# Designing a minibinder against a PqqD family chaperone

The target is a PqqD family peptide modification chaperone from Actinomycetota, or possibly one domain of it. Its binding site consists of β-strands and adjoining loops, which an 86-residue minibinder meets with four strands of its own.

Target sequence: MTISADTVVGRADVVWRRTFDRVLVRVPGEGVVVELAGTAVALWDRVEQPCRFDDLCAELAGRHGADLGTVTADVAAAVGELTAGGVLDGG

Starting binder: KKVFFEHLRVSIEELEEVIEEVIEEFGLEDKVEEALKKVKEAKEEAEKTEETVRVELYLEEPDGGLLVIVIRLRDGTAEIDVIYFN

This is the structural model for those sequences.
Amino acid sequence: MTISADTVVGRADVVWRRTFDRVLVRVPGEGVVVELAGTAVALWDRVEQPCRFDDLCAELAGRHGADLGTVTADVAAAVGELTAGGVLDGG
Amino acid sequence: KKVFFEHLRVSIEELEEVIEEVIEEFGLEDKVEEALKKVKEAKEEAEKTEETVRVELYLEEPDGGLLVIVIRLRDGTAEIDVIYFN
């Protein structure tokens, strides 16, 4: 999955519910629920307002005190998976 | 597309009765025995630890509705999120 820096990442039009420290998402037409935990919840929370990919990565790297290059690779993988699953828009 | 959501806080002693009632409200009586087995195992685990014990029950209706019951056990109390995806 290749994501350019200026790609806007946001939430897809899905049914979801936060439950304790997790987020459950049901994608229209799917029989299964996607469960978001840990850093995936942080990502989900950040894109409540649509966000450029590069800004998303910089914010998450800063928040966690982590190397930007490493965070960018991890966020790209996560956004790719969640977009393919219909949870996010972008990419 | 609808999500039903209800949060309950009950004593651990009331937990099995409440879970059974919730499952029956969604017409899933045939799944009660399996669900209560998981709840009883979680209650036994909660007696052995000071950490929160978490149980997730996924109960699918024949027509595609999905009842999800998320339970957190701590300090003699159960917090329950009842979530229904239609």
């Amino acid at each position: 999955m290749t994501i350019s820096a200026d790609t806007v990442v946001g939430r897809a039009d899905v049914v979801w519910r936060r439950t304790f420290d997790r987020v459950l998402v049901r994608v229209p037409g799917e029989g299964v629920v996607v469960e978001l935990a840990g850093t995936a919840v942080a990502l989900w929370d950040r894109v409540e307002q649509p966000c450029r990919f590069d800004d998303l990565c910089a914010e998450l790297a800063g928040r966690h005190g982590a190397d930007l290059g490493t965070v960018t690779a991890d966020v790209a993988a996560a956004v790719g998976e969640l977009t393919a699953g219909g949870v996010l828009d972008g990419g | 597309k609808k999500v039903f959501f209800e949060h309950l806080r009950v004593s651990i002693e009331e937990l099995e009765e409440v879970i059974e009632e919730v499952i029956e409200e969604f017409g899933l009586e045939d799944k009660v025995e399996e669900a209560l087995k998981k709840v009883k195992e979680a209650k036994e685990e909660a007696e052995k630890t000071e950490e929160t014990v978490r149980v997730e029950l996924y109960l699918e209706e024949p027509d595609g509705g999905l009842l999800v019951i998320v339970i957190r056990l701590r300090d003699g109390t159960a917090e329950i999120d009842v979530i229904y995806f239609n």

The target offers the nonpolar V15, L24 and V33 beside R26, an aromatic F20 next to T19, and the charged D21, R22 and E35. Below, residues numbered 15 to 35 are the target's, and all others are the binder's. Each trial modifies the parent, the best design so far. All structures and binding effects here come from computation, with none measured.

## The nonpolar patch and the F20 loop

Binder V68 touches target L24, while F85 lies against V15, L24, R26 and V33 and forms a backbone hydrogen bond with R26. What do V68M and F85E do? Predicted binding is greatly reduced, and the binder cannot be placed reliably. A likely cause is the cost of burying a carboxylate where a ring covered nonpolar side chains, though methionine may contribute.

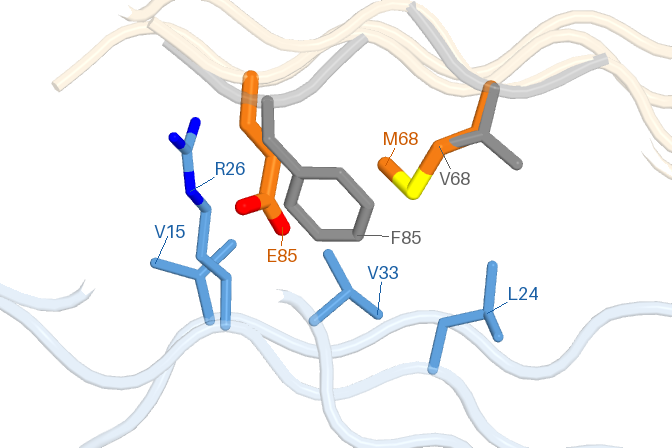
F85E and V68M are laid onto the parent's pose, with old side chains gray, new ones orange, and target V15, L24, R26 and V33 blue. In every panel, a dashed line is a polar contact in that particular model; the text counts only contacts that most of the models share.

Y58 grazes L24 and E35, E79 touches F20, and D81 touches F20 and hydrogen-bonds to T19. How does the binder fare with Y58W, E79D and D81T? It is predicted to bind far worse, in an uncertain orientation. Threonine may be unable to reproduce aspartate's bond to T19.

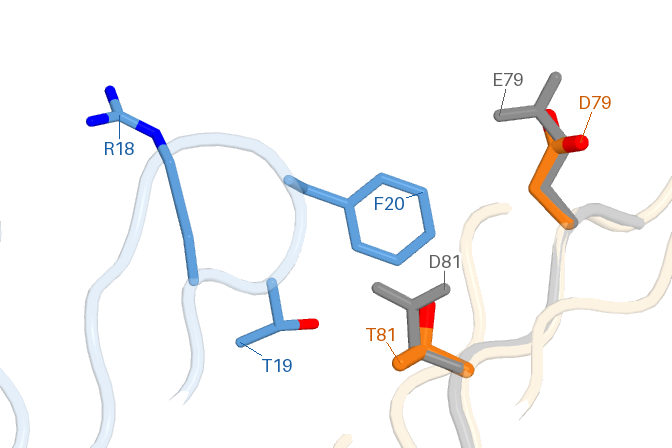
D81T and E79D are overlaid on the parent's pose near target T19 and F20.

E56 forms a salt bridge with R22, L66 meets V33, R72 meets F20, and D81 bonds to T19. What follows from E56R, L66D, R72I and D81L? The result is expected to be a much weaker binder, and no dependable complex emerges. Repulsion from R22, an acid beside V33 and a lost hydrogen bond are all plausible costs.

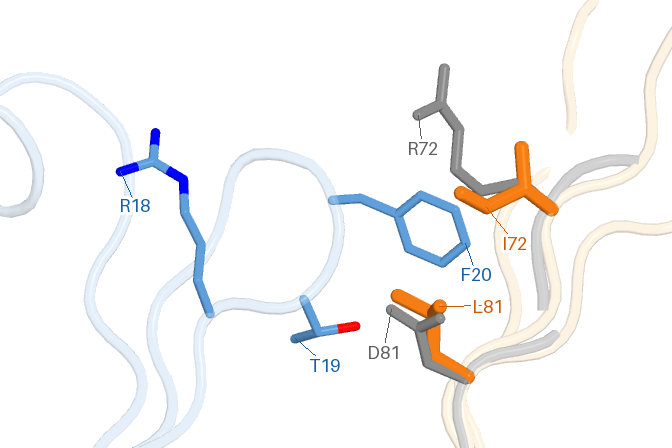
D81L and R72I appear on the parent's pose beside target T19 and F20.

Loop residue D63 has no lasting target contact, whereas L66 rests on V33. What about D63E with L66I? Predicted binding is improved, and this becomes the parent. E63 still has no steady partner, but I66 reaches R26 and V32 as well as V33. Isoleucine branches nearer the backbone and may fit this surface better, though its effect is not isolated.

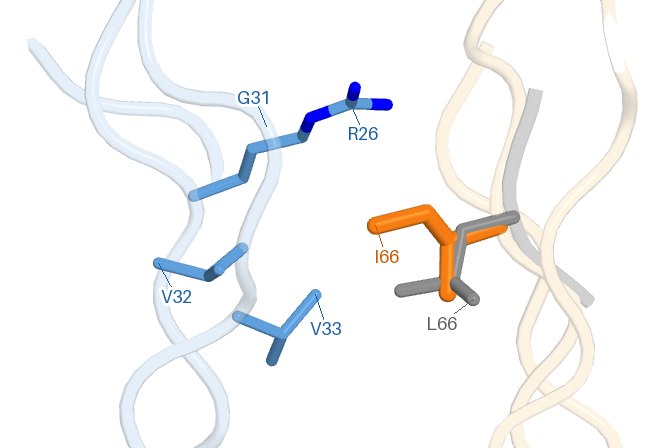
L66I is shown with target R26, V32 and V33.

## The first strand and the rest of the sheet

V3 touches V15 and R17, and D81 retains its bond to T19. What happens with V3Y and D81Y? The pair is predicted to weaken binding sharply. Y3 hydrogen-bonds to R17, but Y81 touches T19 and F20 without the old bond. H7 also loses F20 and I83 loses T19, suggesting that the added bulk unseats this region.

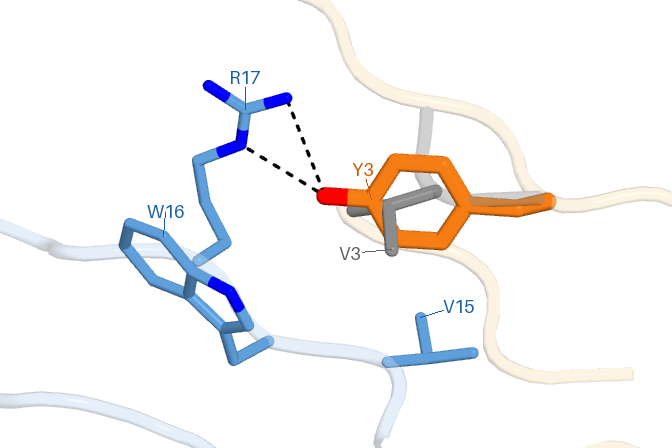
V3Y is shown with target V15, W16 and R17.

Besides V3 on V15 and R17, the parent has G64 in a backbone hydrogen bond with R26, and I66 against R26, V32 and V33. Where do V3M, G64Q and I66Y lead? Predicted binding is much reduced, with no trustworthy arrangement of the chains. Each replacement is larger, so crowding is possible, as is a need for glycine's backbone freedom.

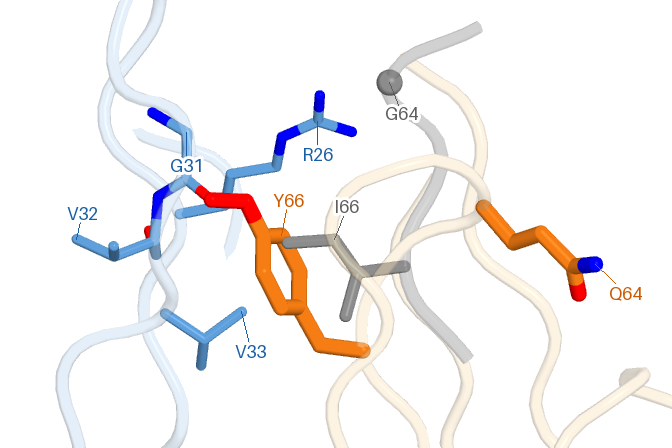
I66Y and G64Q are drawn near target R26, V32 and V33.

R54 forms a salt bridge with D21 but also lies against the like-charged R22. What if R54H joins V3W, by V15 and R17, and I66E, by R26, V32 and V33? This variant is predicted to bind far worse, and its placement is unresolved. Glutamate may suit the target's valines poorly, even with R26 nearby.

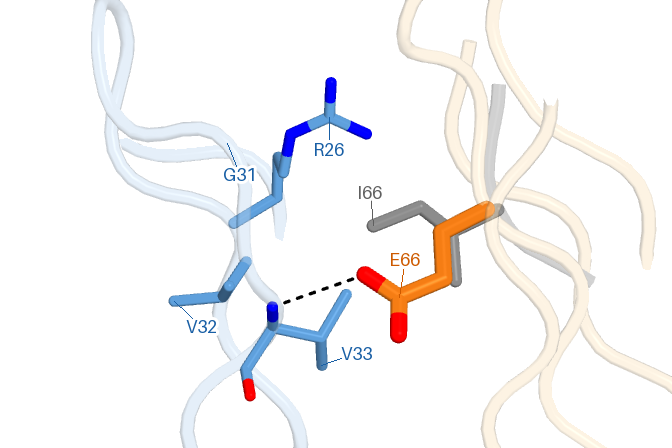
I66E is drawn near target R26, V32 and V33.

K1 touches V15, F4 has no steady partner, and R54 sits by D21 and R22. What comes of K1D, F4E and R54K? The design is expected to be a stronger binder, and all three are carried forward. D1 keeps V15, and E4 stays unengaged. K54 remains near R22 but no longer rests on it or pairs with D21. R72, also near R22, takes over that salt bridge, and V70 gains T19. This rearrangement may help, as may a more negative binder facing an arginine-rich site.

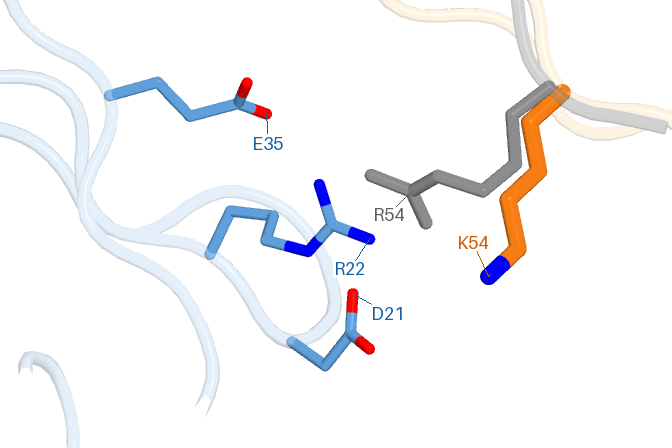
R54K is shown among target D21, R22 and E35.

## Position 85 and the charged cluster

F5 lies on R17, E56 is near the like-charged E35, and F85 covers the nonpolar patch. How do F5L, E56Q and F85R play out? They are predicted to weaken binding greatly, leaving no reliable pose. Any relief near E35 may be outweighed by losing both rings and placing a positive charge beside R26.

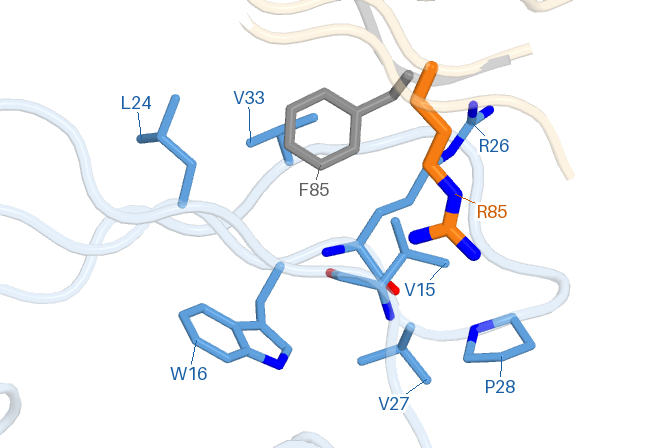
F85R is superimposed on the parent's pose by target V15, L24, R26 and V33.

With K54 near R22, D81 bonded to T19 and F85 on the patch, what should we expect from K54L, D81K and F85Y? Predicted binding is steeply reduced, and the geometry is uncertain. Tyrosine's hydroxyl could be costly to bury, but reversing the charge at 81 could equally explain the loss.

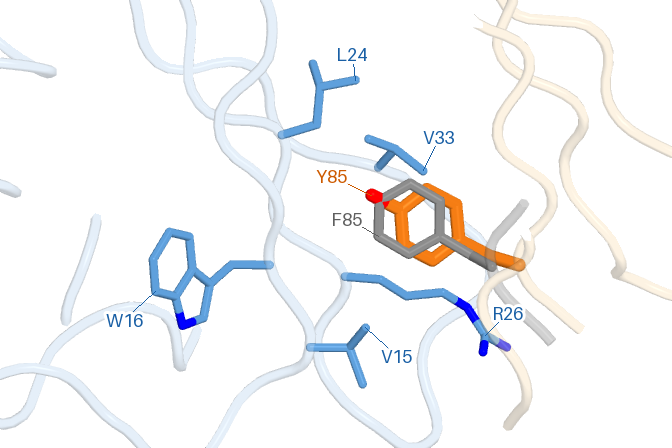
F85Y is shown with target V15, L24, R26 and V33.

E56 neighbors E35, E60 just brushes G31, and E79 touches F20. What is the effect of E56W, E60D and E79R? A much weaker binder is expected. W56 gains T19 and R22, R79 keeps F20, and D60 has no steady contact. V70 loses T19, and D21 switches partners from R72 to K54. The large ring or the new positive charge may disturb the fit around the F20 loop.

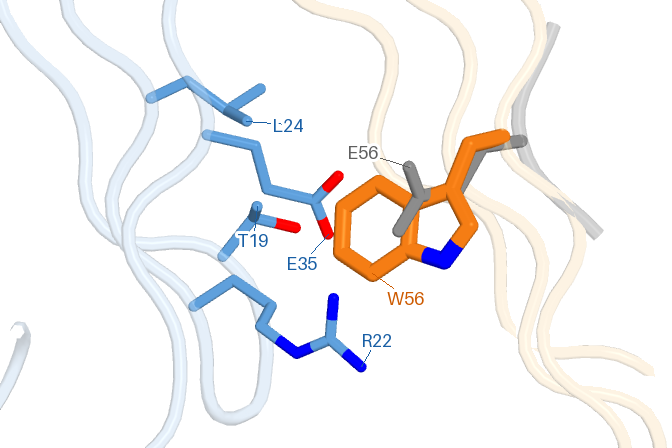
E56W appears with target T19, R22 and E35.

K54 is near R22, V70 touches T19 and F20, R72 touches F20 and pairs with D21, and I83 meets R17 and T19. What do K54R, V70P, R72L and I83V bring? Together they are predicted to strengthen binding, and they enter the parent. R54 rests on R22 and forms a salt bridge with E35. P70 keeps valine's contacts, L72 keeps F20 but gives up D21, and V83 meets R17 and L24. Y58 gains a hydrogen bond to the V33 backbone. Leucine plausibly suits F20 while removing a positive charge near R22. Proline usually disrupts strands, and the contacts do not explain why it is tolerated.

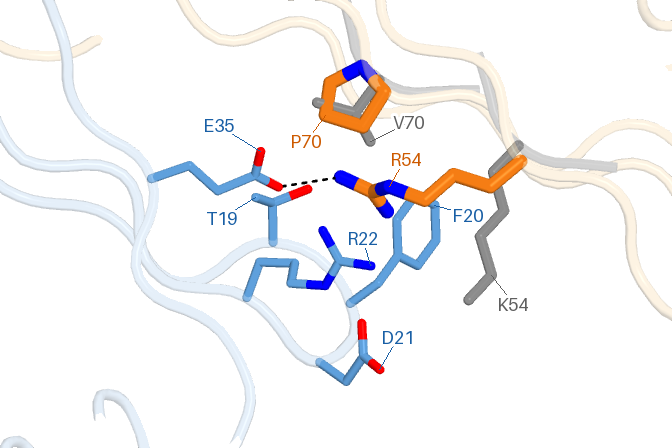
K54R and V70P are shown with target T19, F20, R22 and E35.

F5 contacts R17, R54 pairs with E35, and G64 bonds to R26. How does the picture change with F5W, R54E and G64E? The variant is predicted to bind much worse. W5 keeps R17 and E54 pairs with R22, but the E35 bridge and the bond from position 64 disappear. I66 also loses R26, and D81 its bond to T19. The new salt bridge apparently cannot offset these losses.

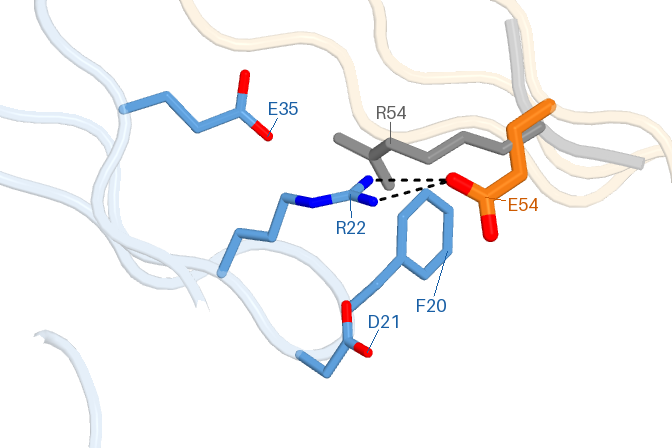
R54E is drawn among target D21, R22 and E35.

## Across the sheet, from V33 to T19

Y58 bonds to the V33 backbone, E60 skims G31, I66 meets R26, V32 and V33, and F85 covers the patch. What results from Y58R, E60Q, I66K and F85M? Predicted binding is greatly reduced. R58 keeps the backbone bond, K66 touches V33 and bonds to the G31 backbone, and M85 spreads to W16 and V25, while Q60 has no steady partner. However, positions 64, 66 and 85 all lose R26, which may matter more than the gains.

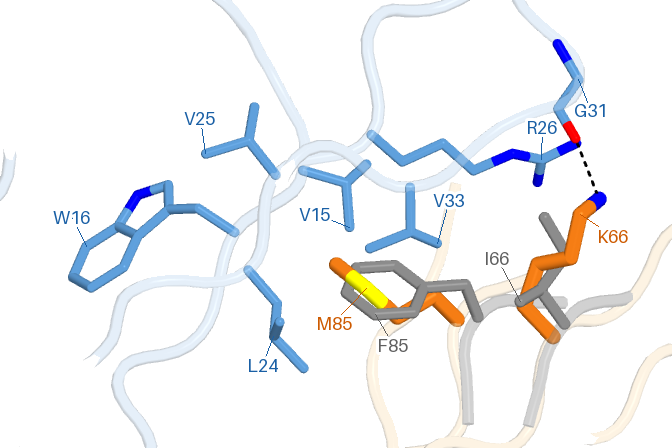
F85M and I66K appear with target V15, L24, R26, G31 and V33.

P70 sits on T19 and F20, and F85 on V15, L24, R26 and V33. What of P70L with F85D? This is expected to be a far weaker binder, with no convincing placement. Leucine ordinarily suits a strand, so the acid on the nonpolar patch is the likelier cause.

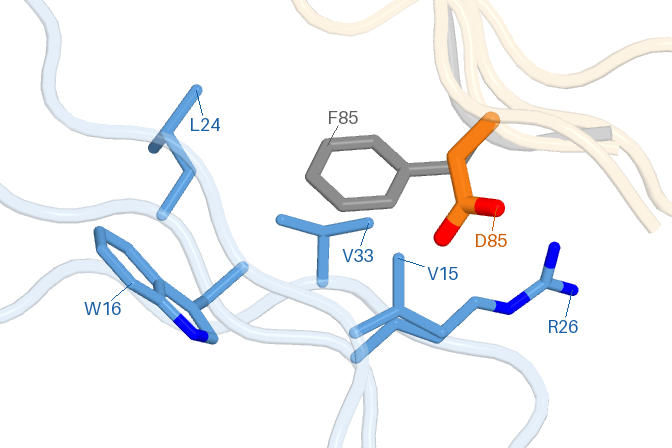
F85D is set onto the parent's pose near target V15, L24, R26 and V33.

I66 contacts R26, V32 and V33, L72 and E79 touch F20, and D81 bonds to T19. Which way do I66L, L72F, E79D and D81S move the design? It is predicted to bind far worse, and its pose is unclear. Returning to leucine may surrender isoleucine's wider contacts, and shorter side chains at 79 and 81 may not reach their partners.

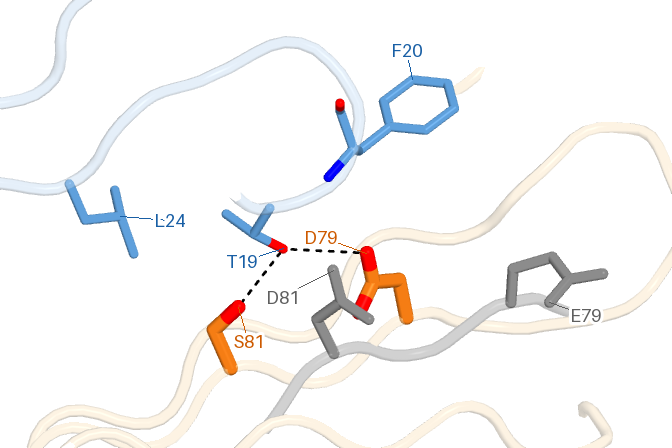
D81S and E79D are shown with target T19, F20 and L24.

## The whole interface

The best design comes from the K54R, V70P, R72L and I83V trial and is predicted to bind far better than the start. It carries K1D, F4E, D63E, L66I, V70P, R72L and I83V, with position 54 back at arginine.

Final binder: DKVEFEHLRVSIEELEEVIEEVIEEFGLEDKVEEALKKVKEAKEEAEKTEETVRVELYLEEPEGGILVIPILLRDGTAEIDVVYFN

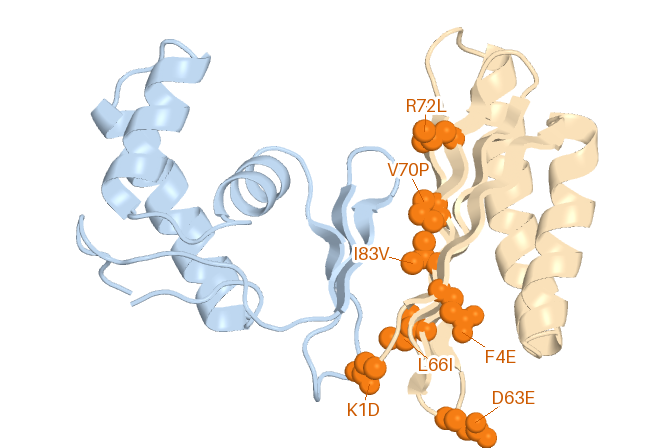
The final complex shows the target in pale blue and the binder in pale orange, with side chains that differ from the start as orange spheres.

So what does this target want? Because the replacements come in groups, each preference is an inference. The predictions favor nonpolar cover for the target's V15, L24, V32 and V33, supplied by binder F85, I66, V68, V83 and a small V3. They also favor staying in contact with target R26, including through the G64 backbone.

Around target T19 and F20, the favored design keeps D81 as a hydrogen-bond partner, supported by H7, P70, L72 and E79. Binder F5 lies on R17, Y58 bonds to the V33 backbone, and position 54 accepts lysine or arginine, the latter able to reach E35.

The predictions disfavor combinations that put charge at 66 or 85, enlarge 3 or 64, or replace D81 or F85. Here, a new hydrogen bond or salt bridge does not appear to repay the loss of the hold on T19 or R26.